Researcher: The binder covers a helix and a neighbouring strand on a Bacteroidales antibiotic biosynthesis monooxygenase.

The target sequence is MVRLNVSLITETEENAKKLEEVATELVAFSLRDKGCIDYDLYRSKTNNDRFLIIETWNSEEDLKAHSESDHFKRLVPEMEKLSKMTLEKFNF

The starting 90-residue minibinder is SREETLAMIEIVKAEIRAQPQRYVDAEAALADKLRRAQNGEDEEEELTEEQKEEKKAHVRIMHQLRMIKLPKMLRAFQIVLARLEAKAAQ

How do they meet?

Modeller: All structures and binding effects here are predictions, not experimental findings. The target helix offers nonpolar Ala28, Phe29 and Leu31 beside Arg32, and the strand carries acidic Asp38 and Asp40. The binder's second helix lies across this surface, while its first reaches target Arg32. Each round makes substitutions in the baseline, the best binder so far.

Researcher: In which direction do E15I, K72Q and F77P push binding?

Modeller: Sharply downward, in the prediction. The binder loses salt bridges from Glu15 to target Arg32 and from Lys72 to target Asp38 and Asp40. Ile15 finds new packing in a shifted pose, but Pro77 misses target Phe29 and may distort its own helix.

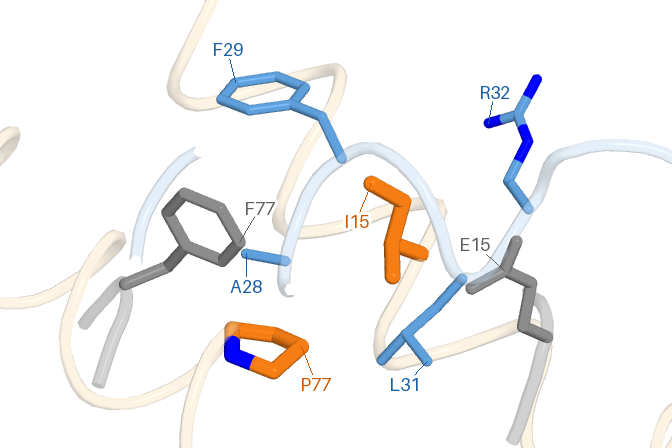
E15I and F77P near target Ala28, Phe29, Leu31 and Arg32, with the old binder laid onto the new pose (old side chains gray, new orange, target blue). Dashes in these pictures mark polar contacts in a single prediction; the text follows the consensus of the predictions, so the two can differ.

Researcher: Would R22D, I61T, I79L and R83T tighten or loosen the grip?

Modeller: Tighten it, as modelled, so this becomes the baseline. Binder Thr83 gives up arginine's bonds to target Glu20 but still touches Glu21, and binder Leu79 stays on target Thr24. The other two positions make no lasting contact, so the contacts leave the gain unexplained.

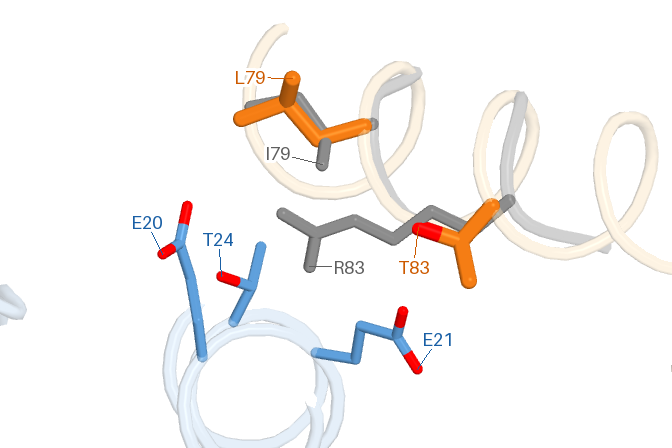
R83T and I79L beside target Glu20, Glu21 and Thr24.

Researcher: What do A29E, T61I, L79I and T83R do to the strength of the complex?

Modeller: They are predicted to weaken it. Three restore starting residues, and binder Glu29 stays clear of the target. Arg83 recovers its salt bridge and backbone hydrogen bond to target Glu20, which apparently are not enough to improve the design.

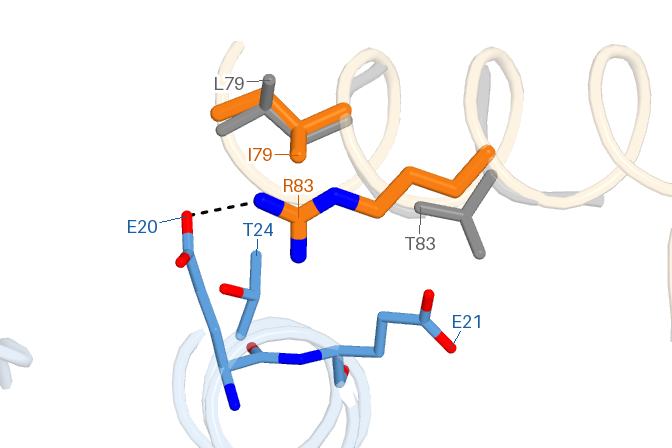
T83R and L79I beside target Glu20, Glu21 and Thr24.

Researcher: Does the I11M, M73L and A76T variant gain or lose affinity?

Modeller: It loses much predicted affinity. Binder Met11 settles against target Arg32, Leu73 adds target Ala28 and Thr76 adds target Val27, yet Leu79 leaves target Thr24. Branched side chains at the centre may keep the binder helix from seating closely.

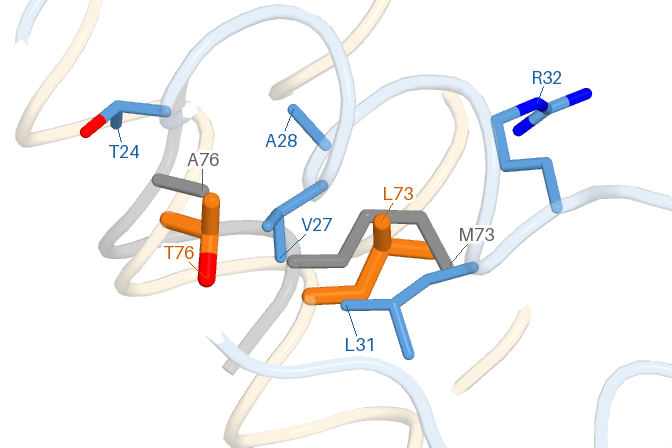
M73L and A76T with target Thr24, Val27, Ala28, Leu31 and Arg32.

Researcher: Which way do K69R, L79I and V80A move binding?

Modeller: Far downward, by prediction. Binder Lys69 hydrogen-bonds to the target backbone at Leu31 and Cys36, whereas arginine keeps only the Cys36 bond. Ile79 still meets target Thr24, but the smaller Ala80 loses valine's packing against target Thr24 and Glu25.

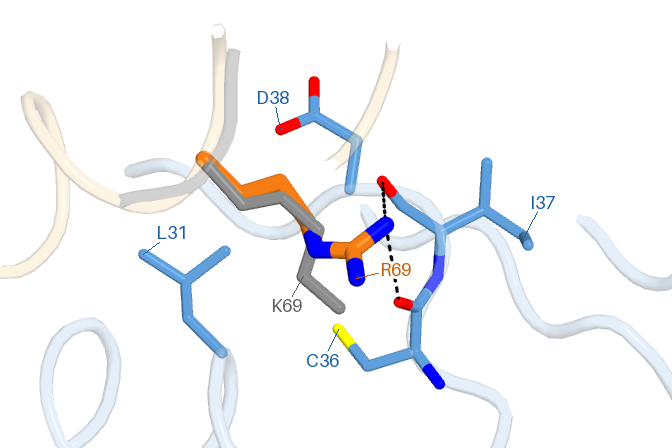
K69R with target Leu31, Cys36, Ile37 and Asp38.

Researcher: Would I11A, E15Q and K69R tighten or loosen the hold?

Modeller: Loosen it greatly, in the model. Neutral Gln15 loses the salt bridge to target Arg32, and Ala11 no longer grazes that residue. Binder Arg69 again makes only part of lysine's backbone bonding, this time to target Leu31, suggesting its broad tip fits less well.

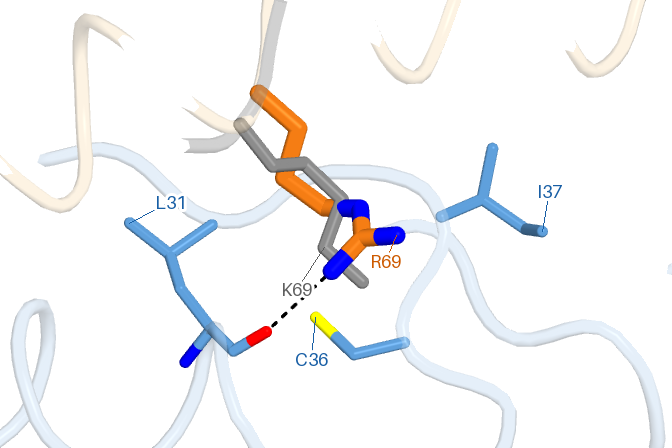
K69R with target Leu31, Cys36 and Ile37.

Researcher: How do M73L, T83R and E85L affect the complex's strength?

Modeller: They weaken it markedly, as computed. Binder Leu73 again adds target Ala28, Arg83 bonds to the backbone of target Glu21, and Leu85 has no lasting partner. Meanwhile binder Val80 loses target Thr24, and Lys87 its salt bridge to target Glu21. Leucine at 73 may disturb packing farther along the helix.

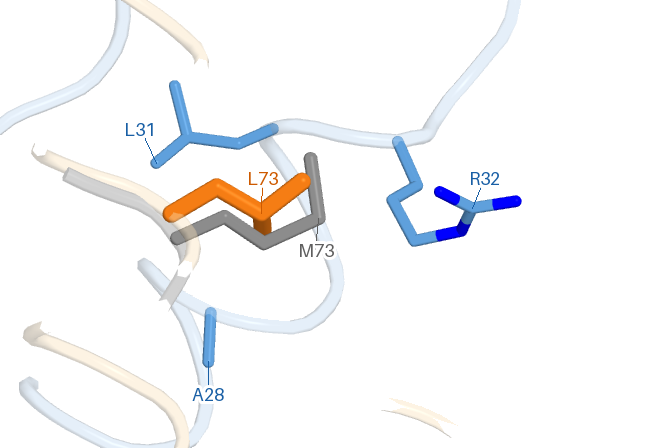
M73L with target Ala28, Leu31 and Arg32.

Researcher: Is affinity gained or lost with E15W, K72G and K87R?

Modeller: A large loss is predicted. All three replaced residues form salt bridges in the baseline, and glycine at 72 both removes a charge and tends to destabilize helices. The variant cannot be placed reliably, so its contacts are unknown.

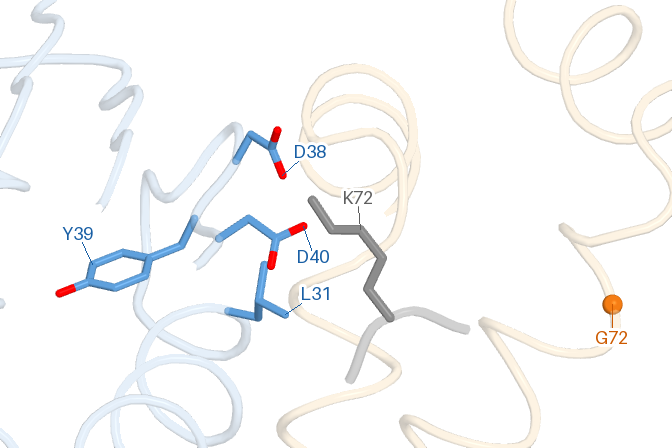
K72G laid onto the earlier design's pose, with target Leu31, Asp38, Tyr39 and Asp40.

Researcher: In which direction do E15D, L65P and L79I push binding?

Modeller: Steeply downward, as modelled. The shorter Asp15 keeps the charge but loses the bridge to target Arg32, so reach seems to matter. Pro65 and Ile79 still touch target Ile37 and Thr24 respectively, though proline may strain the binder helix.

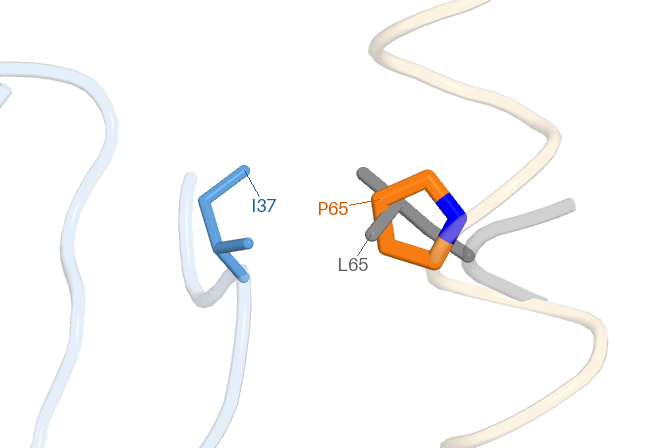
L65P beside target Ile37.

Researcher: Would I11G, K72Y and A76K tighten or loosen the grip?

Modeller: The predicted grip is far looser. No dependable pose emerges, so I can only infer why. Tyrosine cannot replace binder Lys72's charge, and a long lysine may not fit where binder Ala76 rests on target Ala28.

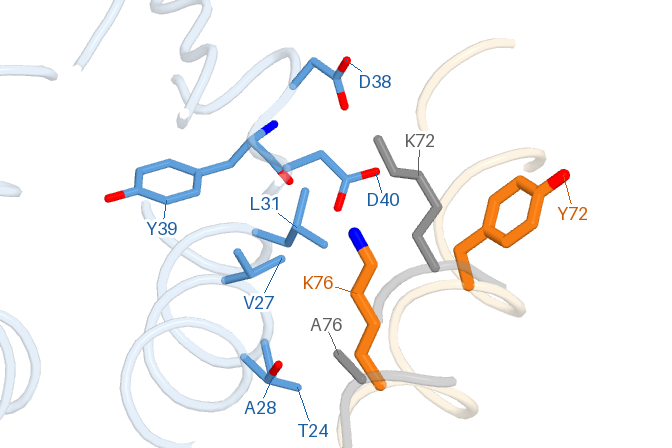
A76K and K72Y with target Thr24, Val27, Ala28, Leu31, Asp38, Tyr39 and Asp40.

Researcher: What do L65T, K72N and L79S do to the complex?

Modeller: They weaken it, in the prediction. Binder Thr65 retains target Ile37, but Asn72 loses the bridges to both target aspartates, and Ser79 only brushes target Thr24. Lost charge pairing and lost packing could both contribute.

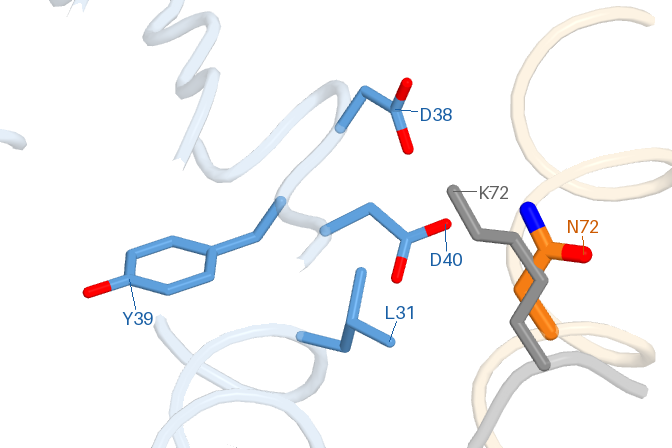
K72N with target Leu31, Asp38, Tyr39 and Asp40.

Researcher: Does the E15D, K72T and F77W variant gain or lose affinity?

Modeller: Computed affinity drops steeply. Binder Trp77 keeps the packing on target Ala28 and Phe29 and adds a hydrogen bond to the Ala28 backbone. However, binder Asp15 and Thr72 forfeit their positions' salt bridges, so tryptophan's own effect is unclear.

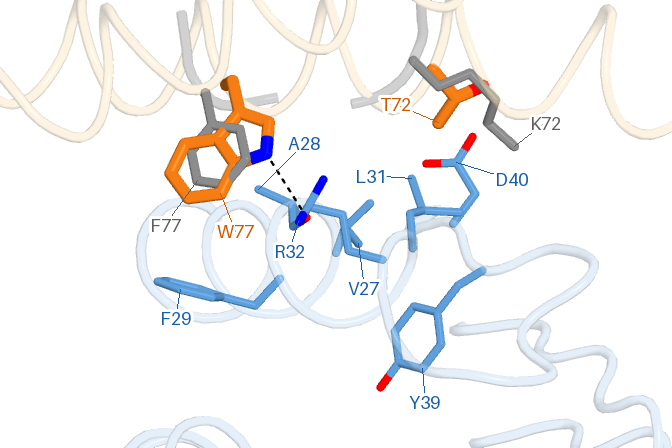
K72T and F77W with target Ala28, Phe29, Leu31 and Asp40.

Researcher: Which way do I11A, A76S, F77L and L79F move binding?

Modeller: Far downward, as computed. Binder Ser76 and Phe79 keep their positions' partners, but Leu77 loses target Phe29, Ala11 falls short of target Arg32, and Leu65 leaves target Ile37. Losing the aromatic packing at 77 is one plausible cost.

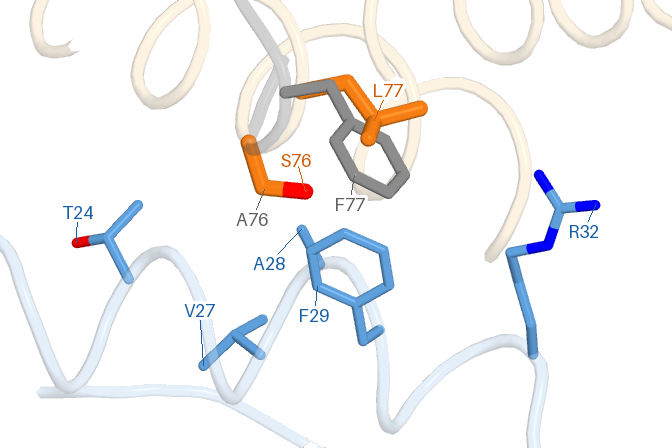
A76S and F77L with target Thr24, Val27, Ala28, Phe29 and Arg32.

Researcher: Would K72V, F77M and T83N tighten or loosen the hold?

Modeller: Loosen it considerably, by prediction. Binder Val72 touches target Leu31 but cannot pair with the aspartates, and Met77 keeps target Ala28 while losing Phe29. Asn83 stays on target Glu21, making the first two substitutions likelier causes.

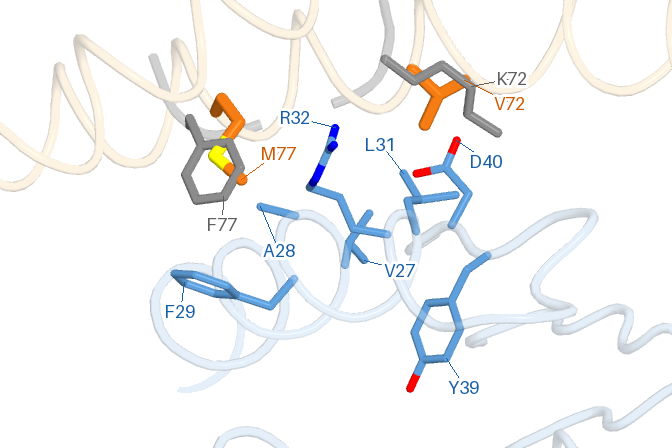
K72V and F77M with target Ala28, Phe29, Leu31 and Asp40.

Researcher: What do K69V, F77L and T83Y do to binding strength?

Modeller: They are expected to reduce it greatly. Binder Val69 touches target Leu31, but its side chain cannot donate lysine's hydrogen bonds. Leu77 again misses target Phe29, and Tyr83's added contact with target Thr24 apparently cannot compensate.

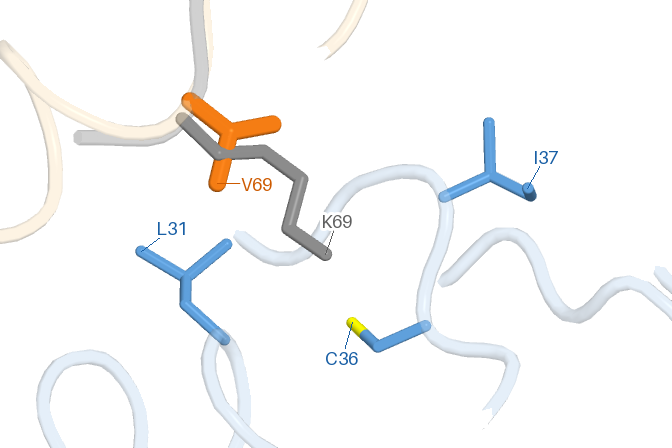
K69V with target Leu31, Cys36 and Ile37.

Researcher: Is affinity gained or lost with K69L, A76T and F77M?

Modeller: Lost, in the model. Binder Leu69 gives up the backbone bonds but lies against target Leu31, Ile37 and Asp38, and Met77 retains target Phe29 this time, which may soften the loss. Thr76 adds target Val27, again as binder Leu79 leaves target Thr24.

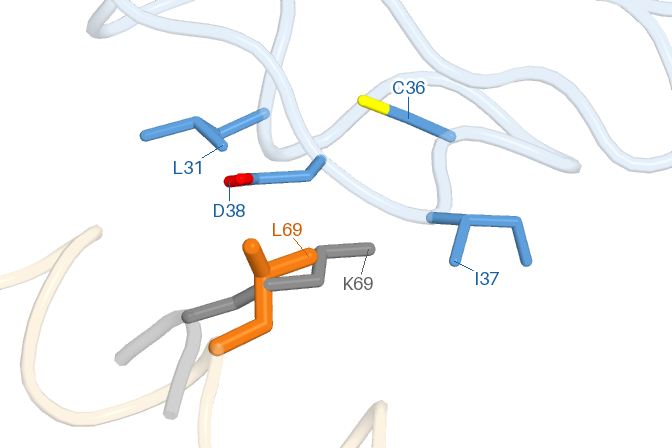
K69L with target Leu31, Cys36, Ile37 and Asp38.

Researcher: In which direction do E15N, K69R and K72M push binding?

Modeller: Sharply downward, as predicted. Uncharged Asn15 and Met72 lose the binder's salt bridges at those positions, and Arg69 hydrogen-bonds only to target Cys36. The binder also moves, and its Leu65 comes off target Ile37.

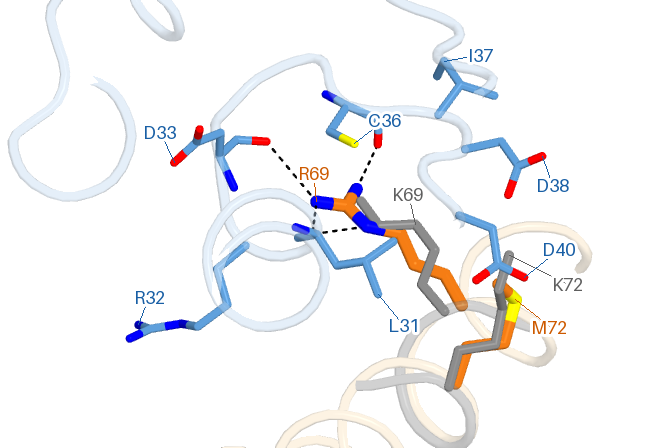
K69R and K72M with target Leu31, Cys36, Ile37, Asp38 and Asp40.

Researcher: Would E15G, M73S, L79V and V80Y tighten or loosen the grip?

Modeller: Loosen it, as modelled. Binder Tyr80 adds a hydrogen bond to target Glu25, and Val79 keeps target Thr24. But the small Gly15 and Ser73 largely release target Arg32, and binder Lys72 loses target Asp40, probably outweighing the new bond.

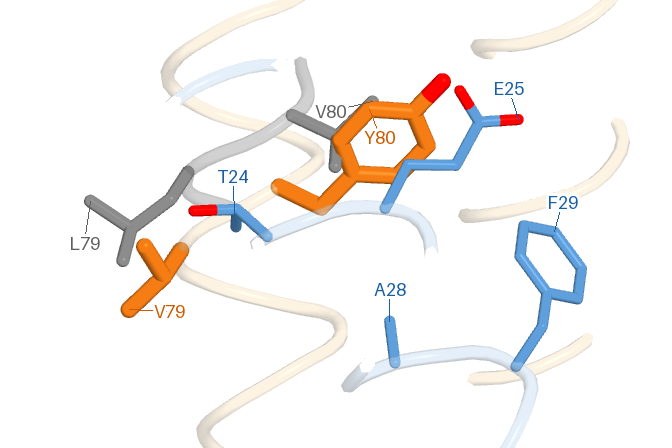
V80Y and L79V with target Thr24, Glu25, Ala28 and Phe29.

Researcher: What do I11M, E15Y and V80T do to the strength of the complex?

Modeller: They are predicted to strengthen it, and are carried forward. Binder Tyr15 replaces the salt bridge with a hydrogen bond to target Arg32 and lies against both Arg32 and Phe29. Binder Met8 and Met11 also gather on that phenylalanine, and Met62 reaches target Met1. Thr80 keeps target Glu25 but not Thr24, and binder Lys87 loses its salt bridge. Fuller burial of target Phe29 may explain the gain, though no substitution is isolated.

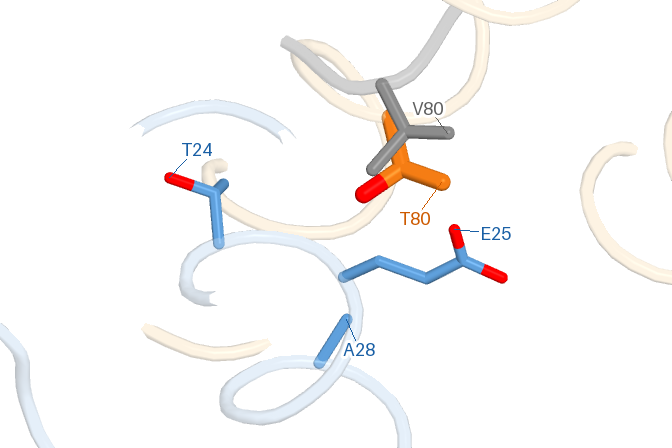
V80T with target Thr24, Glu25 and Ala28.

Researcher: Which design is best overall?

Modeller: That last one, predicted to bind far better than the start. It carries I11M, E15Y, R22D, I61T, I79L, V80T and R83T.

Its sequence is SREETLAMIEMVKAYIRAQPQDYVDAEAALADKLRRAQNGEDEEEELTEEQKEEKKAHVRTMHQLRMIKLPKMLRAFQLTLATLEAKAAQ

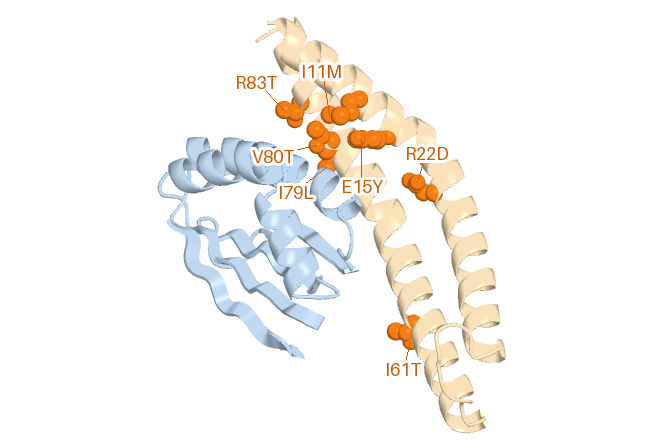
The final complex, with the target pale blue, the binder pale orange and side chains that differ from the start as orange spheres.

Researcher: What does this target want from a binder?

Modeller: The predictions favor two binder lysines, Lys69 for the target backbone at Leu31 and Cys36, and Lys72 for target Asp38 and Asp40. Against the target helix they favor flexible Met73, small Ala76 and aromatic Phe77, with Met8, Met11 and Tyr15 around target Phe29 and the tyrosine also bonding to target Arg32. At the edges, nonpolar Met62 and Leu65 cover target Ile37, Leu79 covers target Thr24, and threonines suffice at 80 and 83.

Because substitutions come in groups, each preference is an inference. Still, the predictions argue against replacing either lysine, even with arginine at 69, against proline in the second helix, against enlarging 76, and against shortening 15. New contacts seldom appear to make up for losing these central interactions.